# Mutating a nanobody against peptide deformylase

The surface covered by this nanobody was a patchwork of helices, strands and loops, where acidic and basic side chains lay among hydrophobic ones. It belonged to peptide deformylase from a candidate-phyla bacterium, an enzyme that removes the formyl group from newly made proteins.

Target sequence, possibly a single domain: MNQTWTILTDPNPELRKRSRDVDVAIIHTPEFQKFADDFAAFMVSSDGVGLAAPQIGRMERIIAVQEREKVVIYLNPEIVKSSSTMQTGEEGCLSVPGKFGMVERHKRIRVRAVDRHGREVEFDASGFPAVVFQHEIDHLNGVLFTDKVKEYTRGESNVKV

Starting nanobody: QVQLQESGGGLVQAGGSLRLSCAASERNFDNYAVGWFRQAPGREREFLAQIRLYSGSTYYAESVKDRTTISRDNAKNTVYLEMNNLNADDTGIYFCAARFLGGASGAELYNYWGQGTQVTVSS

In silico complex, binder last:
Amino acid sequence: MNQTWTILTDPNPELRKRSRDVDVAIIHTPEFQKFADDFAAFMVSSDGVGLAAPQIGRMERIIAVQEREKVVIYLNPEIVKSSSTMQTGEEGCLSVPGKFGMVERHKRIRVRAVDRHGREVEFDASGFPAVVFQHEIDHLNGVLFTDKVKEYTRGESNVKV
Amino acid sequence: QVQLQESGGGLVQAGGSLRLSCAASERNFDNYAVGWFRQAPGREREFLAQIRLYSGSTYYAESVKDRTTISRDNAKNTVYLEMNNLNADDTGIYFCAARFLGGASGAELYNYWGQGTQVTVSS
């Protein structure tokens, strides 16, 4: 049942490309709905709290996010508003194994996206959920958390950036 | 960094139960899982149970799953281990540990450890 993909790791150049917008008409295909189920399950089996499609080599603007007890799939997500208030926390990434570091993120954001059922959604996220959305949307733009790390807490590069 | 402190160890009668606590010094643990381990004298450290702090998902070692519960109290920033039907083989030092979620595919090692608490099961 569960699809097994290979997580692309830095410095794989595919991770640095901007993922393309998704034609939401694919939502109506059984192939996409199966992909969405498999992608959500793969995020969990990979021990992640978020996953972006480019991390498995699918260069489309699709993310999976752990939302408490369930995993939610978003298409074409964008941050349409960001707080001036910031938060700093430790981040890691399945695509950058062995490295963890402190990253500054907006404390509150407003996200606009399409859900896997074709509904346009727009909502606020704050705290940890806001960190996850910013991290995963960065992947869609070819940005890794290591571009923004202030201080590594674990890994070969234990110097401030 | 994260500091963890176990409590609740001591002497327990065979057939009895234990309830251990693992208190964490940091409030932003949503990106972590907390696991419980034990080590009997002369043996390798044994994984018992894990809870993912954000989702609440749990995972148990097969050998103890039918008598063990891991849980959390978000208000107290504390993770608990309960184990029933204790026997002499359960004697050992019990450790809680935290690991970051979202690390490399495959087993990410627990990188923050408590000091451990002794549990001794008497017959």
């Amino acid at each position: 049942m569960n699809q097994t993909w290979t997580i692309l790791t830095d410095p794989n150049p595919e991770l640095r490309k901007r993922s393309r917008d998704v034609d939401v008409a694919i939502i109506h295909t059984p192939e996409f709905q199966k992909f969405a189920d498999d992608f959500a399950a793969f995020m969990v089996s990979s021990d992640g709290v978020g996953l972006a499609a480019p991390q498995i080599g699918r260069m489309e603007r699709i993310i999976a996010v752990q939302e408490r007890e369930k995993v939610v799939i978003y298409l074409n997500p964008e941050i349409v508003k960001s707080s001036s208030t910031m938060q700093t926390g430790e981040e890691g990434c399945l695509s950058v194994p062995g490295k963890f570091g402190m990253v500054e993120r907006h404390k509150r954001i407003r996200v606009r996206a399409v859900d896997r059922h074709g509904r346009e959604v727009e909502f606020d996220a704050s705290g940890f959920p806001a960190v996850v959305f910013q991290h995963e949307i960065d992947h869609l733009n070819g940005v890794l958390f290591t571009d923004k790390v202030k201080e590594y807490t674990r890994g070969e590069s234990n110097v401030k950036v | 960094q994260v500091q963890l402190q176990e409590s609740g160890g001591g002497l327990v009668q065979a057939g009895g139960s234990l309830r251990l606590s693992c208190a964490a010094s940091e409030r932003n643990f949503d990106n972590y899982a907390v696991g419980w381990f034990r080590q009997a004298p002369g043996r390798e450290r044994e994984f018992l149970a894990q809870i993912r702090l954000y989702s609440g998902s749990t995972y148990y070692a097969e050998s103890v799953k039918d008598r063990t519960t891991i849980s959390r109290d978000n208000a107290k920033n504390t993770v608990y281990l309960e184990m029933n039907n204790l026997n002499a083989d359960d004697t050992g030092i019990y450790f809680c540990a935290a690991r970051f979620l979202g690390g490399a595919s495959g087993a990410e090692l627990y990188n923050y450890w408590g000091q451990g608490t002794q549990v001794t099961v008497s017959s």

All structures and binding effects described here were model predictions, and none should be taken as an experimental finding. Residues are numbered sequentially along each chain, without an antibody numbering scheme. Each candidate was made from the incumbent, the best design so far, and compared with it. The starting nanobody had no reliably modelled pose on the target.

## 1. Y54->D and G103->Q

After Y54->D in CDR2 and G103->Q in CDR3, the modelled interface was plausibly less stable. The mutations traded an aromatic ring for a short acid and gave a flexible glycine a side chain. Neither design docked convincingly, so no contact explained the difference.

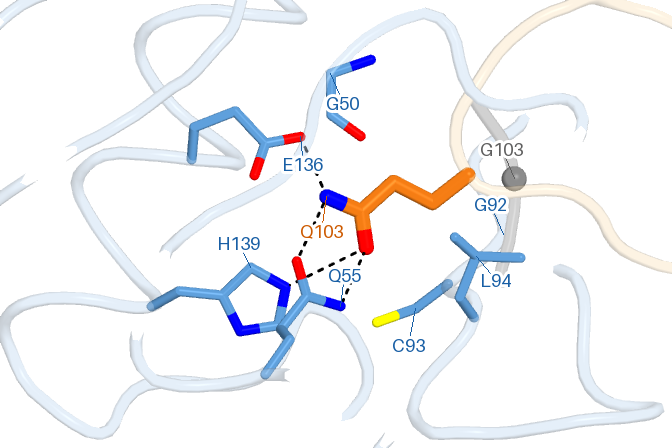
G103->Q near target G92, C93 and L94, with the old binder laid onto the new pose, the old side chain gray, the new one orange and target residues blue. These views use one predicted model apiece and draw its polar contacts as dashes; the discussion ignores those that don't recur across predictions.

## 2. R52->N

Weaker binding was computed for R52->N in CDR2. A long, positive side chain became short and neutral, but the pose remained uncertain and the cause could not be traced.

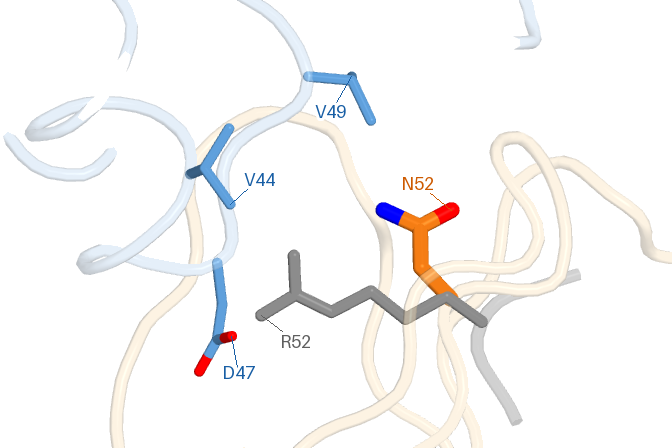
R52->N with target V44, D47 and V49.

## 3. Y54->A and G103->E

Had Y54->A and G103->E gone ahead, the incumbent would have remained the better predicted binder. This pair removed the CDR2 ring and put an acid in CDR3, again without a dependable pose to interpret.

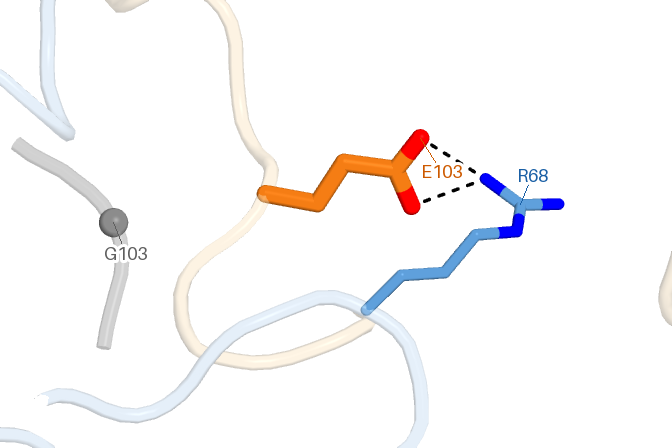
G103->E near target R68, with the old binder laid onto the new pose.

## 4. R52->V and N111->E

With R52->V in CDR2 and N111->E in CDR3 included, the binder was predicted to underperform the incumbent. Both mutations made the nanobody more negative, but its placement was too uncertain to blame charge.

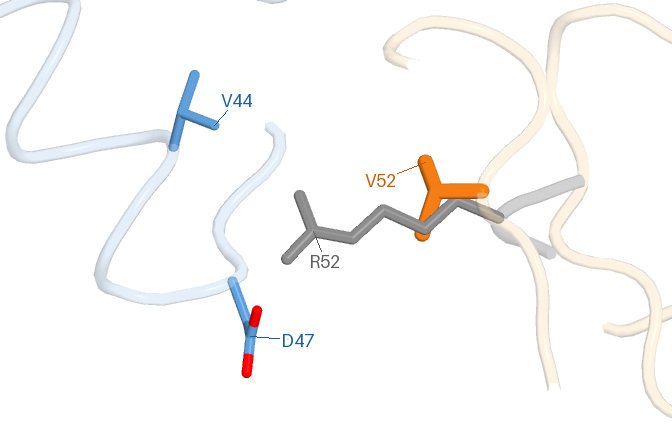
R52->V with target V44 and D47.

## 5. S57->R

The modelled interface after S57->R in CDR2 was plausibly more stable. A well-defined pose appeared, in which the arginine packed against target V44, formed a salt bridge with target D47, and hydrogen-bonded to target Q66 and the backbone of G48. Its length and positive, hydrogen-donating tip probably anchored the loop in a way serine could not. The candidate became the incumbent.

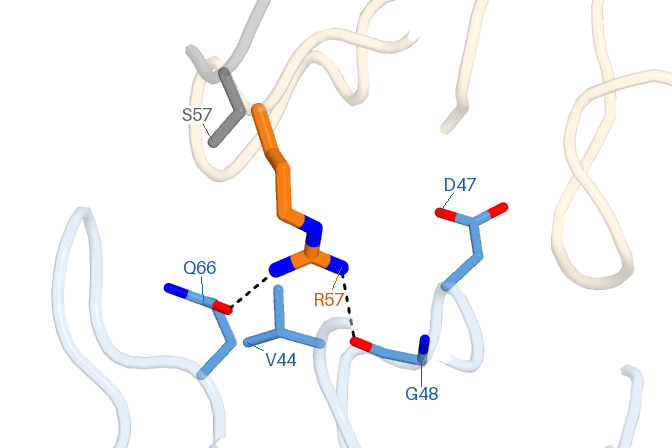
S57->R with target V44, D47, G48 and Q66.

## 6. Y54->H and L109->F

Much weaker binding was computed for Y54->H with L109->F. In the incumbent, Y54 lay against target Q66 and F128, while L109 in CDR3 only grazed target F100 and R154. The candidate had no reliable pose. A smaller, more polar ring at 54 may have packed less well, though the two mutations were not separated.

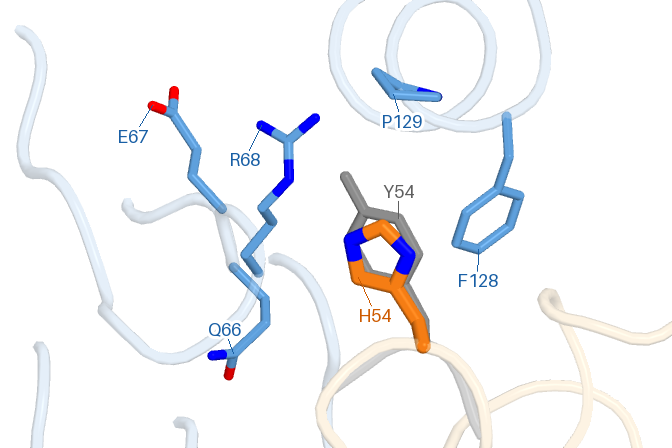
Y54->H near target Q66, F128 and P129, with the variant laid onto the earlier pose.

## 7. N31->T and Y32->N

Against N31->T and Y32->N, both in CDR1, the incumbent was by far the better predicted binder. N31 had rested on target F128, and Y32 had hydrogen-bonded to target E90. The pose became uncertain, perhaps because asparagine could not match tyrosine's reach or because branched threonine fitted poorly.

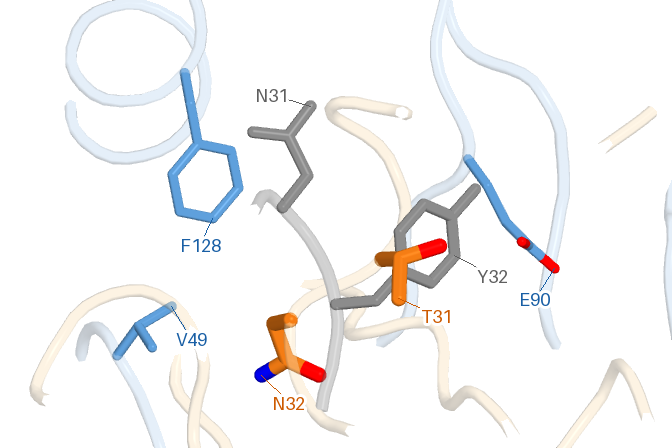
N31->T and Y32->N near target V49, E90 and F128, with the variant laid onto the earlier pose.

## 8. N111->H and Y112->M

As long as it carried N111->H and Y112->M in CDR3, the binder was expected to trail the incumbent. Both original residues had hydrogen-bonded to target E90; N111 also packed against target R154, and Y112 against E90 itself. No trustworthy pose remained. Methionine lacks tyrosine's hydroxyl, which offered one possible reason.

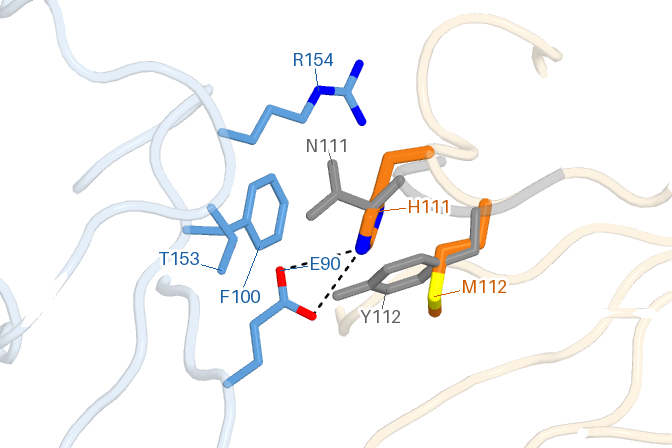
N111->H and Y112->M with target E90, F100, T153 and R154.

## 9. S55->R and G102->N

After S55->R and G102->N, the modelled interface was plausibly far less stable. S55 in CDR2 had sat against target Q66, and G102 in CDR3 had brushed target S46 and D47. Both replacements were larger, so crowding or reduced loop flexibility might have accounted for the loss of a clear pose.

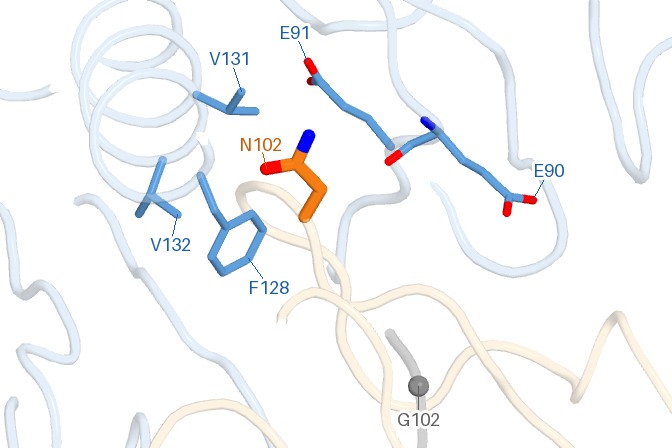
G102->N near target E90, E91 and F128, with the variant laid onto the earlier pose.

## 10. Y32->R

Weaker binding was computed for Y32->R. Arginine might seem a natural partner for target E90, yet the tyrosine's hydrogen bond gave way to an uncertain pose. Together with candidate 7, this suggested that the rigid ring and its hydroxyl suited this CDR1 position better than polarity or charge alone.

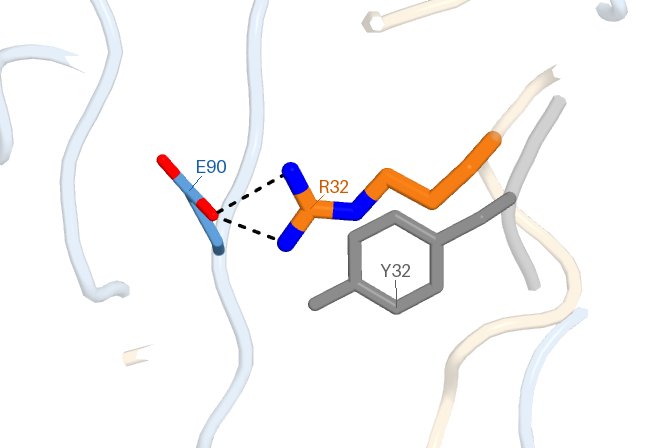
Y32->R with target E90.

## 11. Y54->F and R57->Q

Had Y54->F and R57->Q been adopted, predicted binding would have fallen below the incumbent's. The pose shifted. F54 kept target Q66 and F128, reached target E67, R68 and P129, and hydrogen-bonded to R68 through its own backbone. Q57, however, held none of the arginine's contacts.

Binder Q50, R52 and Y59 also lost hydrogen bonds to target D47 or V44, while binder L101 gained packing on target V49 and binder G102 a backbone bond to D47. The new contacts apparently did not make up for the loosened polar network.

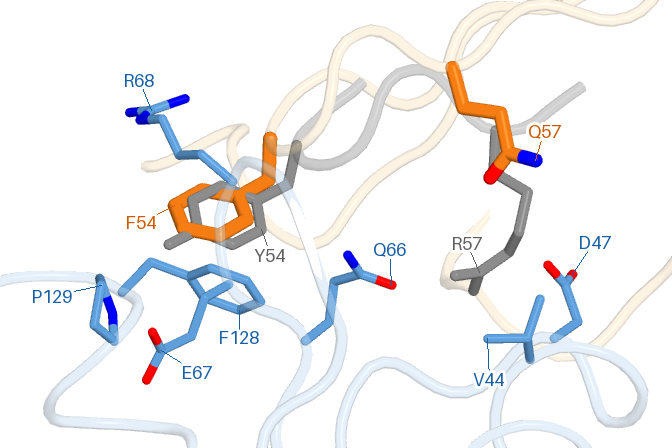
Y54->F and R57->Q with target V44, D47, Q66, R68 and F128.

## 12. Y54->R and Y59->K

With Y54->R and Y59->K included, the binder was predicted to fall far short of the incumbent. Y54 had packed against target Q66 and F128. Y59 had lain against target D47 and hydrogen-bonded to it and to the backbone of target V44. Flexible cations probably replaced these CDR2 rings poorly, even beside an acid, and the pose was no longer dependable.

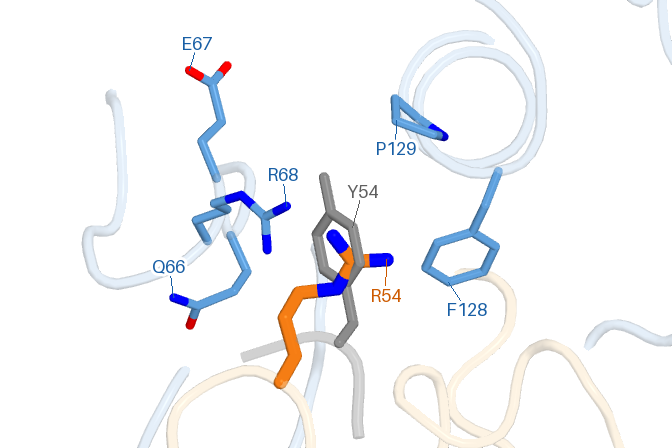
Y54->R with target Q66, E67, R68, F128 and P129.

## 13. R52->N and F100->V

The modelled interface after binder mutations R52->N and F100->V was plausibly far more stable. R52 had formed a salt bridge and a hydrogen bond with target D47 and packed on target V49, whereas N52 only brushed them. In CDR3, the phenylalanine had lain against target E91, G92 and F128; the valine instead met target E90, E91 and F100.

Binder D30 now reached target F128, N31 hydrogen-bonded to the backbone of target E90, and Y54 gained target P129, although L101 left target G92. The smaller side chains may have let the loops settle better. R52->N had fared worse alone in candidate 2, so its effect might have depended on R57 or V100, or the valine might have outweighed it. Both mutations were carried forward.

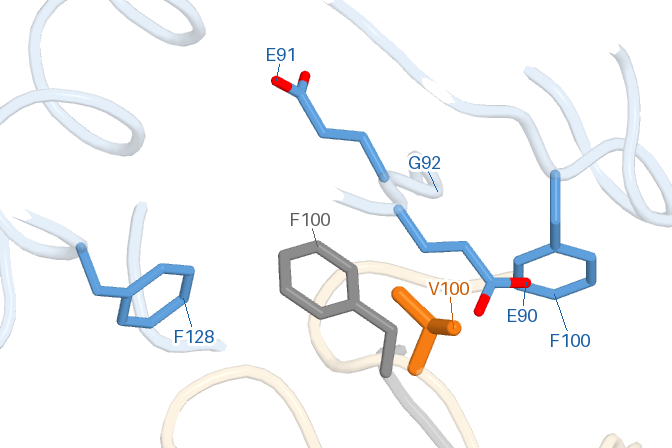
Binder F100->V with target E90, E91, G92, F100 and F128.

## 14. R57->K

Weaker binding was computed for R57->K. Lysine kept the charge and the packing against target V44, but lost the hydrogen bonds to target Q66 and the G48 backbone. Like glutamine in candidate 11, it seemed unable to stand in for arginine's broad guanidinium group.

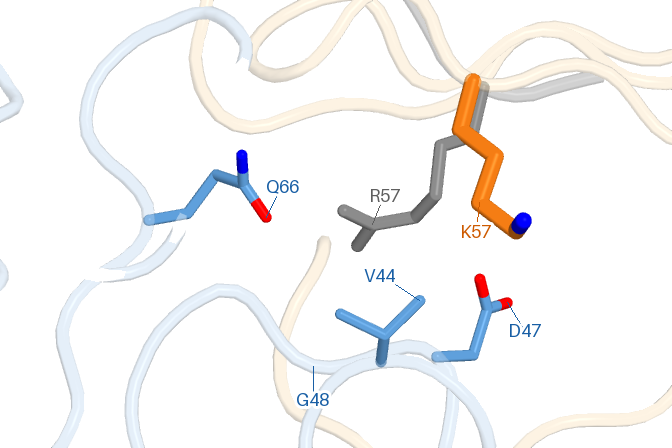
R57->K with target V44, D47, G48 and Q66.

## 15. Y54->P and Y110->F

Had Y54->P and Y110->F gone ahead, the incumbent would have been much the stronger predicted binder. Y54 had spanned target V49, Q66, F128 and P129, of which proline retained only V49. Binder D30 also left target F128, and R57 lost its bond to the backbone of target G48. Position 110 in CDR3 skimmed target R154 with either ring, making position 54 the likelier cause.

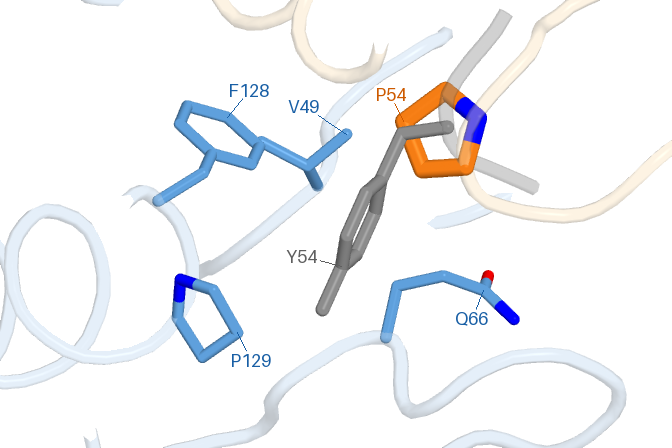
Y54->P with target V49, Q66, F128 and P129.

## 16. S55->A and L109->Y

With S55->A and L109->Y included, the binder was predicted to outbind the incumbent. Alanine preserved the packing against target Q66. Leucine had only grazed target F100 and R154, whereas tyrosine packed against target G98 and F100, and binder N111 gained packing on R154. The added aromatic surface was a reasonable explanation, though it was not tested alone, and phenylalanine here had been part of the much weaker predicted candidate 6. Both mutations joined the incumbent.

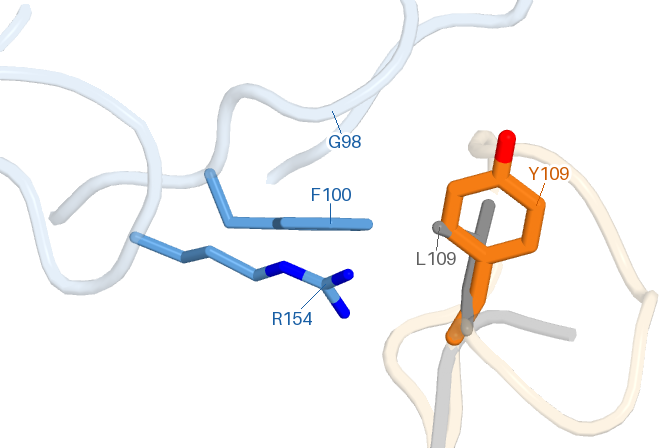
L109->Y with target G98, F100 and R154.

## 17. S105->T and N111->T

After S105->T and N111->T in CDR3, the modelled interface was plausibly about as stable as before. Position 105 stayed in light contact with target S46 and D47. T111 gave up asparagine's hydrogen bond and packing with target R154, merely brushing it and target F100, and binder Q50 lost its bond to target D47. These contacts were apparently dispensable here, but the incumbent was retained.

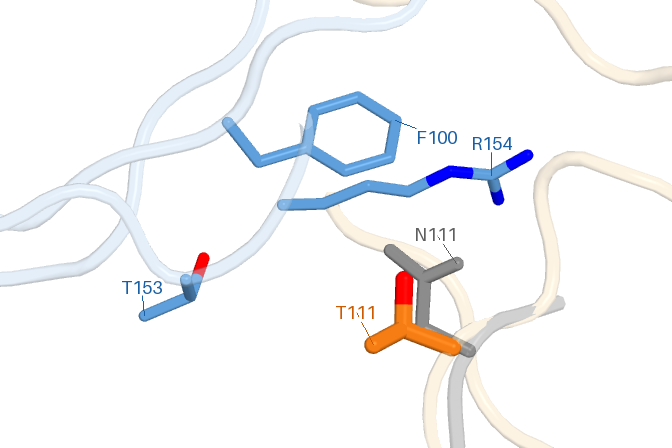
N111->T with target F100, T153 and R154.

## 18. F29->L and A104->G

Tighter binding was computed for F29->L in CDR1 with A104->G in CDR3. Position 29 made no lasting target contact in either form, position 104 only skimmed target L94, and binder Q50 lost its hydrogen bond to target D47. The contacts did not explain the gain, which might have come from loop shape or flexibility. Both mutations were kept.

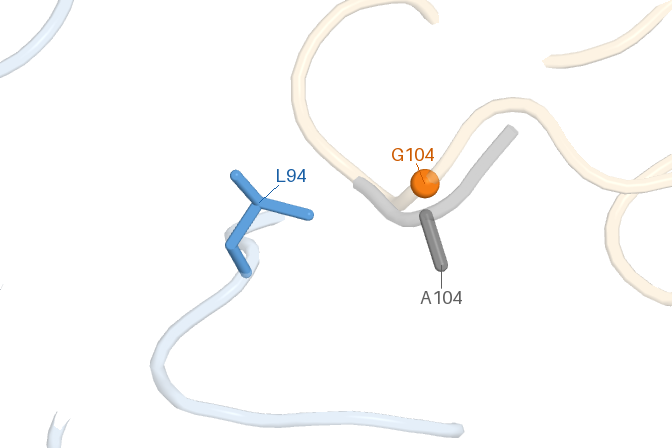
A104->G with target L94.

## What the predictions favored on this target

Candidate 18 was the best design overall, with a confidently modelled interface and far better predicted binding than the start. It carried F29->L, R52->N, S55->A, S57->R, F100->V, A104->G and L109->Y.

Final nanobody: QVQLQESGGGLVQAGGSLRLSCAASERNLDNYAVGWFRQAPGREREFLAQINLYAGRTYYAESVKDRTTISRDNAKNTVYLEMNNLNADDTGIYFCAARVLGGGSGAEYYNYWGQGTQVTVSS

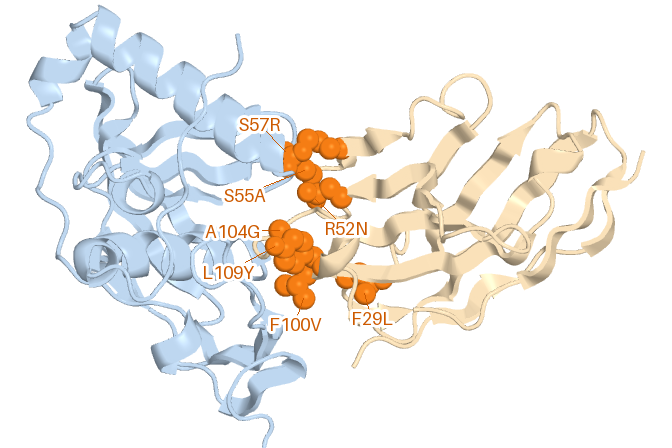
The final complex, with the target pale blue, the binder pale orange and side chains differing from the start as orange spheres.

The predictions favored arginine at binder position 57, bridging target V44, D47, G48 and Q66, with binder N52 and R99 also engaging D47. They favored an aromatic ring at 54 over target V49, Q66, F128 and P129, beside a small residue at 55. Binder D30, N31 and L101 helped cover target F128, and tyrosines at 32 and 112 hydrogen-bonded to target E90.

In CDR3, the favored design placed a compact valine at 100 and a tyrosine at 109 against target F100, with glycines at 102 and 104. G102 paired backbone to backbone with target C93 and L94. Many of these preferences came from paired mutations and remained tentative.

The predictions argued against shrinking the ring at 54, enlarging 55 and 102 together, and relying on charge alone: lysine did not substitute for arginine at 57, nor arginine for tyrosine at 32.